Researcher: The target is a restriction endonuclease from Pseudomonadota.

Target sequence: MSNKHRGDAFARLVGEYLSRNGYHVEPEYPTSVGLGARKKKHRFDFGNEKILIECKAYDWTAGSNNPSAKIATLNEAMMYFHSAPPDYKKMVFVSATGKKGVRTSETFAEYYARLHGHFIPDDVELWEFNTETLNARRIAL

Starting binder: DEEEEEELKDMIEGYKQWLEMLAEYFDDLFDDDGSGSASEEDIEKFLKMASSVNAYRQQILKEMAKQ

Predicted complex (target, then binder):
Amino acid sequence: MSNKHRGDAFARLVGEYLSRNGYHVEPEYPTSVGLGARKKKHRFDFGNEKILIECKAYDWTAGSNNPSAKIATLNEAMMYFHSAPPDYKKMVFVSATGKKGVRTSETFAEYYARLHGHFIPDDVELWEFNTETLNARRIAL
Amino acid sequence: DEEEEEELKDMIEGYKQWLEMLAEYFDDLFDDDGSGSASEEDIEKFLKMASSVNAYRQQILKEMAKQ
């Protein structure tokens, strides 16, 4: 199973959740990110004129307790949000399977918030989406 | 003990990643050539990013002191 396939499947589940909860968003929504002369268009997984949403299908691996590449990619998403225009609601959804106990009793999203929470912009909500229950919860920062 | 060292390594790598991004943006913002590259809004965004990186540095130092 490729990372692209896993990411597309996760984004689809989040999209259905957003629809059930009254969000009217477009997939692959382009918005200018970056600062100064290096501004560029980034395609957020979902968005509209009032909201920007990223989905990251990241979870603990069965054989590894150090997901450094996944942390780096999530940090990159936070960098996009830092430079995105103001006055958007901003959300990041991170996957969970309900399986834990790799390194800690924490989910990946909880681990990220504890170790890297200072990188999360003030106006970004971090959400955990459980792919087994199809429900989400906001991670306290 | 091994868990604490691994977590500290993760924090340091994140800190380095952010420093590299700040350096890239610094050049974009403080090149005094024209519109957009020095807007007040962009400077505020940069300063917020820098503040977040500094807070993370302080957290790293705090975690090191626990050892």

Modeller: All structures and binding outcomes here are in silico predictions, not measurements.

Researcher: The first trial combines D28E in the binder's first helix with D42N and S52A in its second. How does it fare?

Modeller: It is predicted to bind far more weakly. In the parent, the best design so far, D28 forms a salt bridge with the target's R38, while D42 pairs with target K39 and hydrogen-bonds to the backbone of G36. Lengthening one acid and neutralizing the other may loosen the hold on this basic loop. The mutant cannot be placed reliably on the target, though, and no single mutation can be blamed.

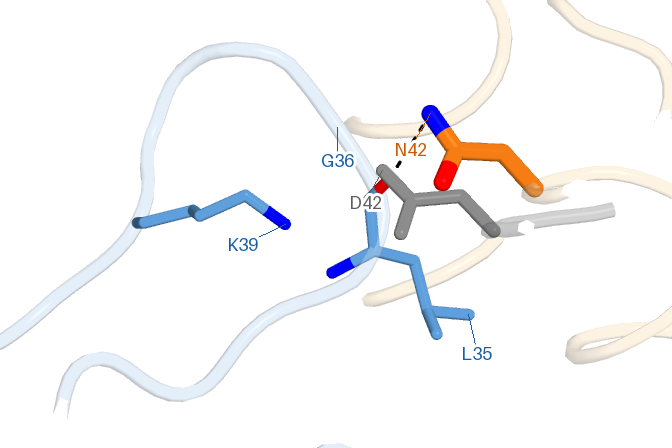
D42N beside target L35, G36 and K39, with the old side chain gray, the new one orange and target residues blue. The close-ups each come from a single predicted structure, whose polar contacts are dashed; the description keeps to bonds found in a majority of the models.

Researcher: What about D10L and M21L in the first helix, with K45V in the second?

Modeller: That set underperforms in silico. Leucine at 10 trades a hydrogen bond to target Y111 for packing against P67, S68, Y111 and L115, and leucine at 21 still meets target M79. Valine at 45 keeps target L35 but loses S83, backbone hydrogen bond included, and binder M49 slips off both residues. The added nonpolar contact apparently does not repay those losses.

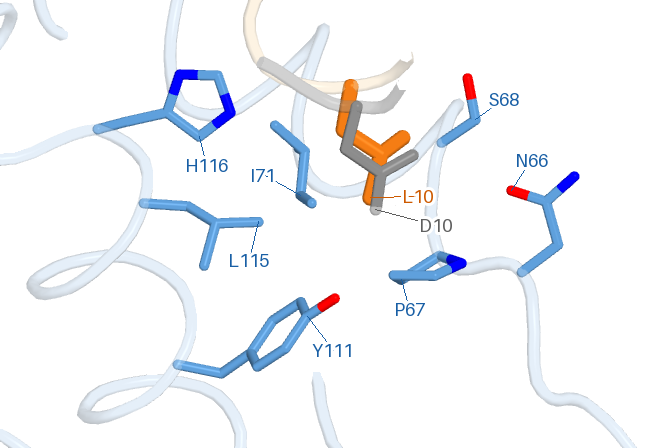
D10L among target residues including P67, S68, Y111 and L115.

Researcher: And E6H and E7N, early in the first helix, together with V53I in the second?

Modeller: They are strongly disfavored by the calculation. Position 6 moves from target R103 to P67. Asparagine at 7 hydrogen-bonds to target Y111 but gives up the salt bridge to R114, and isoleucine at 53 finds no lasting partner. Binder W18 also loses target M78 and M79, so the disturbance seems to spread along the helix.

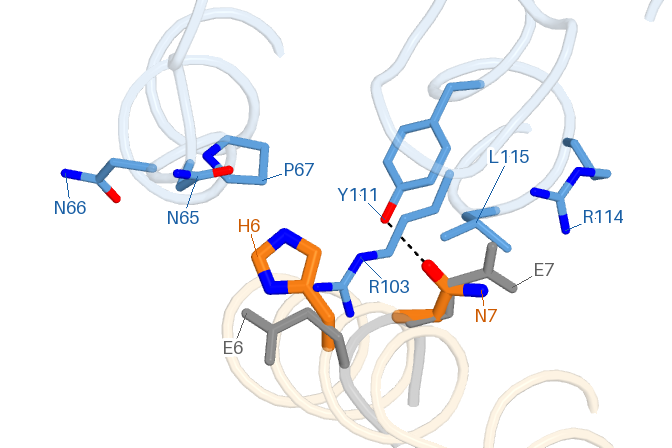
E7N and E6H near target P67, R103, Y111, R114 and L115.

Researcher: What does D10S do alone?

Modeller: It is predicted to be neutral, so the parent stays. The aspartate's hydrogen bond to target Y111 gives way to one from serine to target H116. One polar contact plausibly stands in for the other, which suggests that the charge at 10 is dispensable.

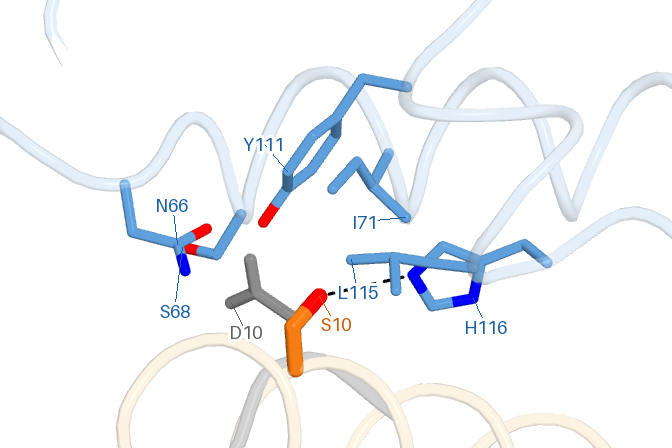
D10S with nearby target residues, including Y111 and H116.

Researcher: How about reversing a charge with E6R?

Modeller: Predicted binding is about the same. The glutamate lies against target R103, and arginine puts a like charge near it, while binder M49 loses target S83. Long, flexible side chains near a helix end may have room to ease the repulsion.

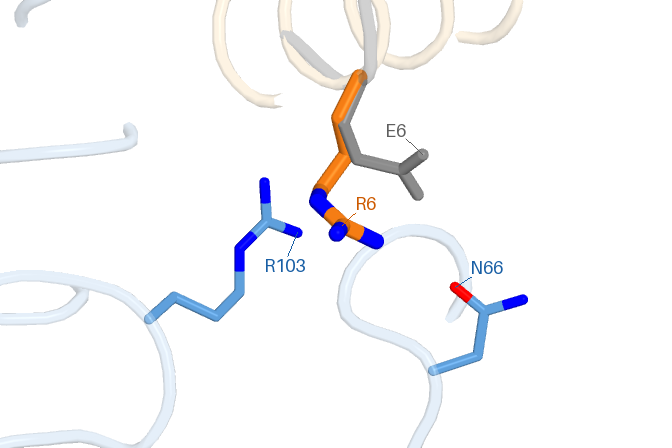
E6R next to target N66 and R103.

Researcher: What happens with Q17V, in the middle of the first helix?

Modeller: It is expected to hurt badly. Glutamine hydrogen-bonds to the target's N75 and the backbone of A72, and rests against both and M79. Valine is short, cannot form those bonds, and keeps no stable contact. Binder A55 also loses target H118, and binder Y56 loses target L115, so Q17 may help seat both helices.

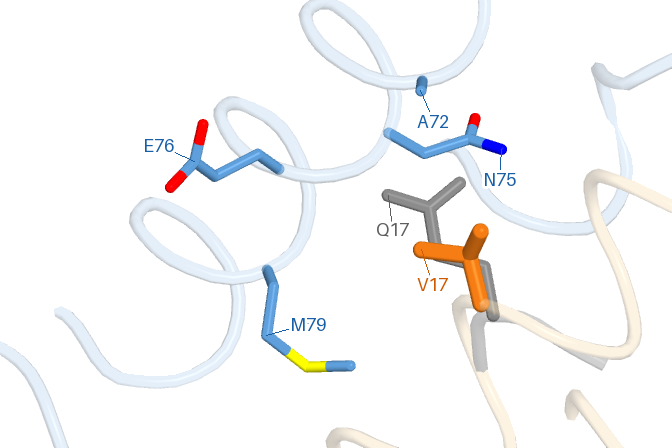
Q17V opposite target A72, N75, E76 and M79.

Researcher: Suppose the first helix takes E3I, E7R and Y25F together.

Modeller: The combination is predicted to be deleterious. Isoleucine at 3 gains packing against target R103, and phenylalanine at 25 keeps target L35 while exchanging G34 for S83. Arginine at 7 loses target Y111 and faces R114 with a like charge where there was a salt bridge. That repulsion is a reasonable suspect, although this trial does not isolate it.

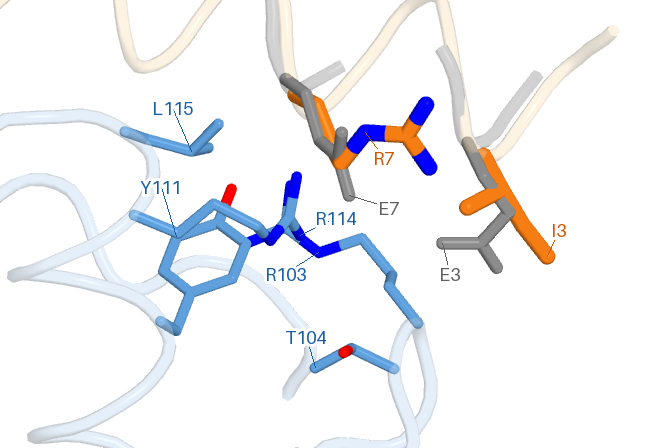
E7R and E3I near target R103, Y111, R114 and L115.

Researcher: What of E7Q with the second-helix mutations M49Y and S52G?

Modeller: They come out level with the parent in silico and are not kept. Glutamine at 7 still reaches target R114, now through a hydrogen bond. Tyrosine at 49 retains target H82 but drops L35 and S83, and glycine at 52 only grazes the surface. Binder Y25 and D28 gain hydrogen bonds to the target's backbone, which may offset the losses.

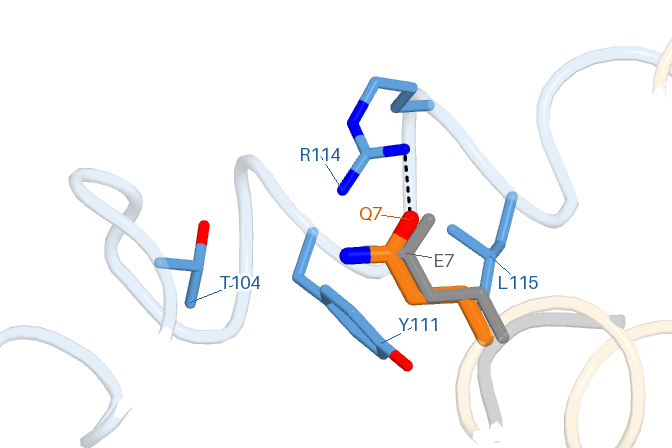
E7Q with target T104, Y111, R114 and L115.

Researcher: And if E7Q comes instead with D27E in the first helix and F46V in the second?

Modeller: That design underperforms by a wide margin in silico. Glutamine again hydrogen-bonds to target R114, and the other two positions have little target contact to lose. Elsewhere, binder L29 and M49 both come away from target L35. Perhaps the large F46 ring supports the binder's surface around that leucine, but the mutated residues' own contacts do not explain the drop.

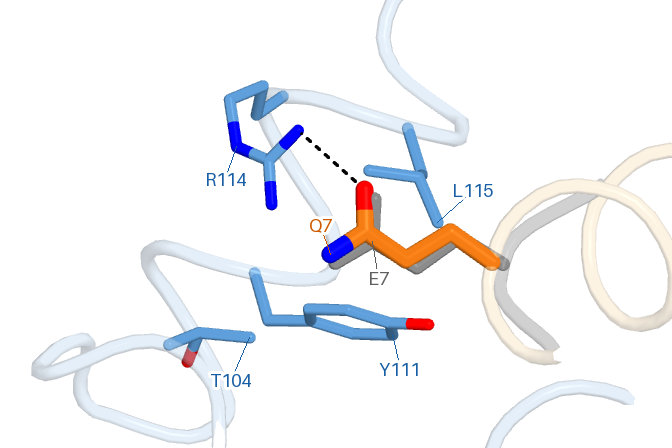
E7Q in this variant, beside target T104, Y111, R114 and L115.

Researcher: Next is G14A in the first helix, with S52A and Q59K in the second.

Modeller: This set is predicted to bind more tightly, and it becomes the parent. Lysine at 59 keeps the glutamine's contact with target H118 and adds hydrogen bonds to the backbone of R114 and L115, whose carbonyls suit an ammonium group. Both alanines only brush the target, like the residues they replace, but alanine favors helices and may steady the fold. The three mutations share the credit.

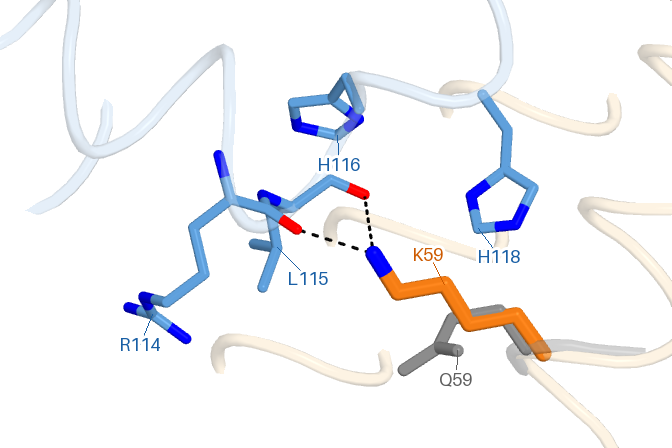
Q59K alongside target R114, L115, H116 and H118.

Researcher: On that parent, what does E7S do?

Modeller: It is predicted to be strongly deleterious. Serine still touches target L115 but loses the salt bridge to R114 and the packing against Y111. Since glutamine is tolerated here in one combination, the need may be for a side chain long enough to reach R114 and accept a hydrogen bond from it.

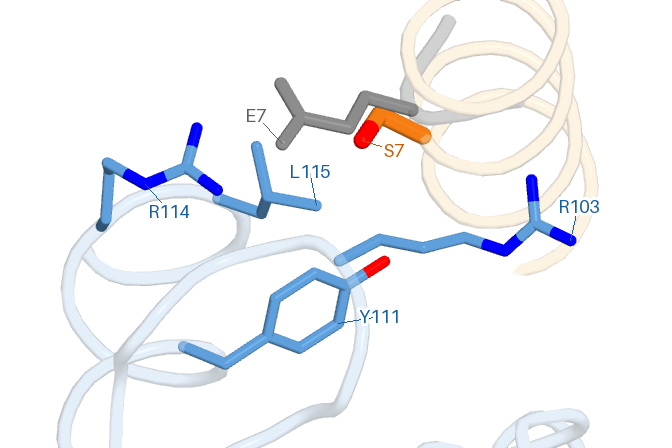
E7S near target R103, Y111, R114 and L115.

Researcher: How does W18F, midway along the first helix, compare?

Modeller: Modelled binding is far weaker. Tryptophan spans the target's N75, M78, M79, H82 and F119, whereas phenylalanine reaches only N75 and F119. Binder K45 and Y56 also lose hydrogen bonds to the target's backbone. The smaller ring probably leaves this broad, largely nonpolar patch underfilled.

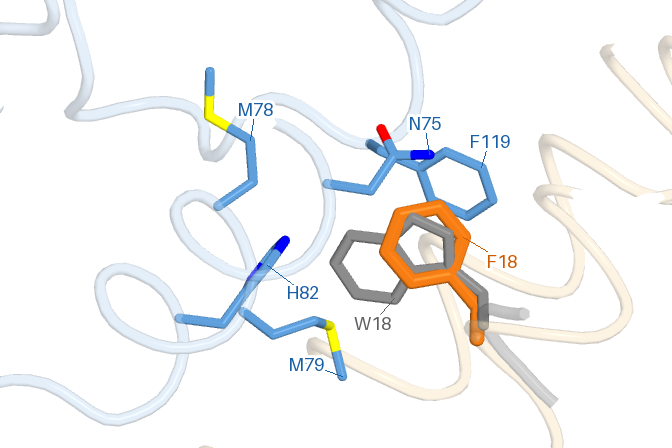
W18F against target N75, M78, M79, H82 and F119.

Researcher: And its neighbor, with Q17N?

Modeller: The calculation heavily disfavors it. Asparagine has the same amide on a chain one carbon shorter, yet it loses the hydrogen bonds to target A72 and N75 and merely skims A72. Taken with the valine result, this suggests that the site needs reach as well as polarity.

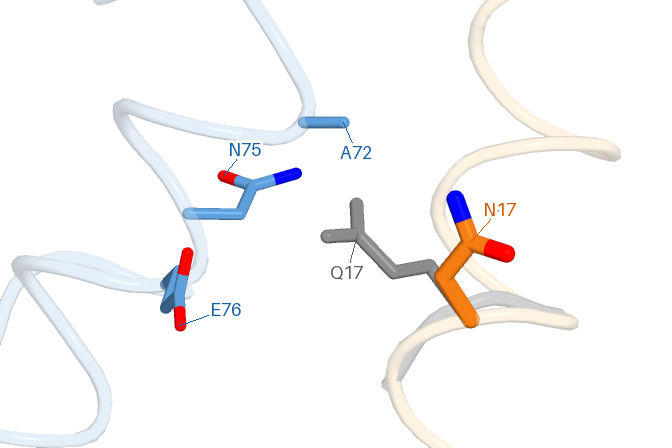
Q17N facing target A72, N75 and E76.

Researcher: What about E41D, near the start of the second helix?

Modeller: It is expected to hurt. Glutamate has only a glancing contact with target P86, and aspartate has none that persists, which hardly explains the result. Aspartate's lower helix propensity is one possible cause.

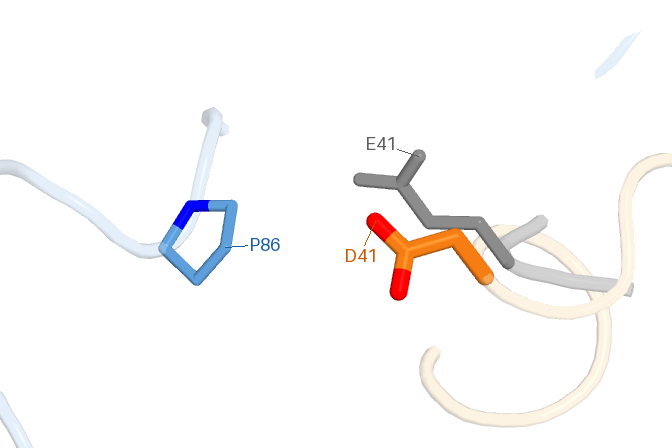
E41D with target P86.

Researcher: What comes of Y25E in the first helix, plus E41F and Y56F in the second?

Modeller: That variant is predicted to bind much more weakly. Phenylalanine at 56 still lies against target H116, H118 and F119, but without the hydroxyl it loses the hydrogen bonds to H116 and the L115 backbone. Position 25 switches its hydrogen bond from target S83 to the backbone of L35, a residue the new F41 also touches. Binder D42 loses its bonds to target G36 and K39, and new contacts with R38 apparently cannot compensate. Either site could be responsible.

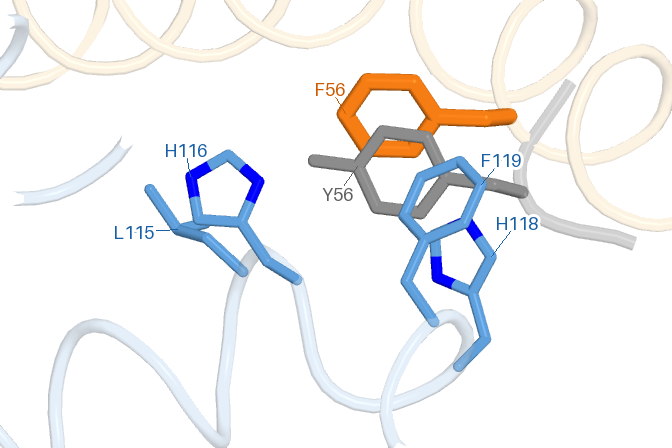
Y56F beside target L115, H116, H118 and F119.

Researcher: And Y56Q on its own?

Modeller: It outperforms the parent in silico and is carried forward. Glutamine keeps the hydrogen bond to the target's L115 backbone and the packing against H118 and F119, though it lets go of H116. Binder M11 now meets target H116, and binder A55 regains target H118. A slimmer side chain that still donates a hydrogen bond may let its neighbors settle closer.

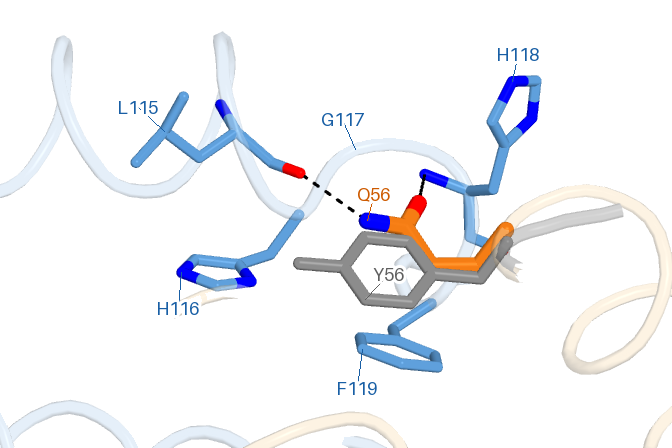
Y56Q with target L115, H116, G117, H118 and F119.

Researcher: What is the effect of K62E, toward the end of the second helix?

Modeller: It is predicted to be neutral and is not adopted. Neither side chain engages the target consistently, which is probably why the charge matters little. Binder E24, Y25 and D28 pick up contacts around target A37 and R38, with no evident benefit.

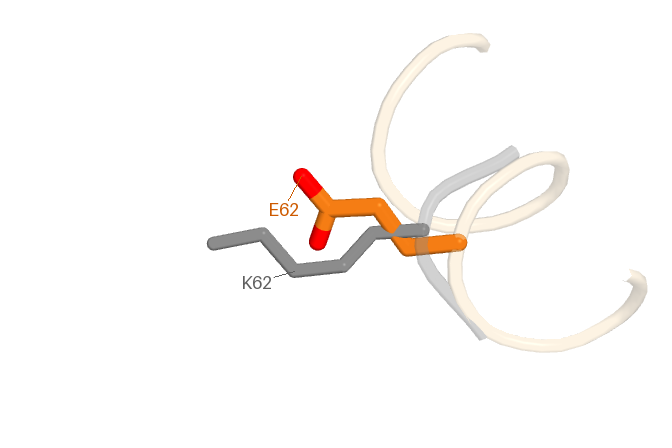
K62E, with no target residue near enough to be drawn.

Researcher: How about E13A in the first helix, with D31G and S37K in the binder's connecting loop?

Modeller: The calculation shows no real preference, so the parent stands. E13 only just reaches target S68, the two loop positions have no regular partner in this parent, and none of the replacements finds one. These side chains seem to contribute little to the interface.

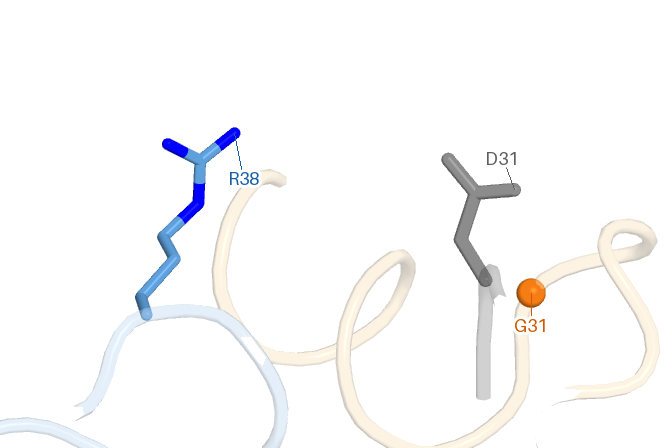
D31G near target R38.

Researcher: Which design is best overall?

Modeller: The one carrying G14A, S52A, Y56Q and Q59K. It is predicted to bind far more tightly than the starting binder, and its interface is modelled with confidence.

Final binder: DEEEEEELKDMIEAYKQWLEMLAEYFDDLFDDDGSGSASEEDIEKFLKMASAVNAQRQKILKEMAKQ

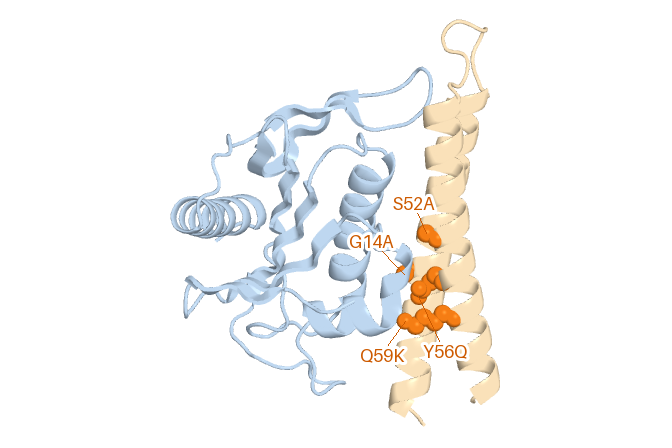
The whole final complex, with the target pale blue, the binder pale orange and side chains that differ from the start as orange spheres.

Researcher: So what does this target want from a binder?

Modeller: At the center, the predictions favor tryptophan at binder position 18, covering the target's M78, M79, H82 and F119, and glutamine at 17, reaching target A72 and N75. They also favor glutamate at 7, paired with target R114. Single mutations support all three.

Near target H118, they favor hydrogen-bond donors that reach the backbone of R114 and L115: glutamine over tyrosine at 56, and lysine at 59 as part of a set with alanines at 14 and 52. At the target's loop, the favored design surrounds L35 with binder Y25, L29, K45, F46 and M49, and offers D28 and D42 to target R38 and K39, though the evidence there comes from combined mutations.

The predictions argue against shortening the side chains at 7, 17 or 18, against aspartate at 41 and, less certainly, against a positive charge at 7 or removing the donor at 56. They leave more freedom at 6, 13, 31, 37 and 62, and accept either aspartate or serine at 10.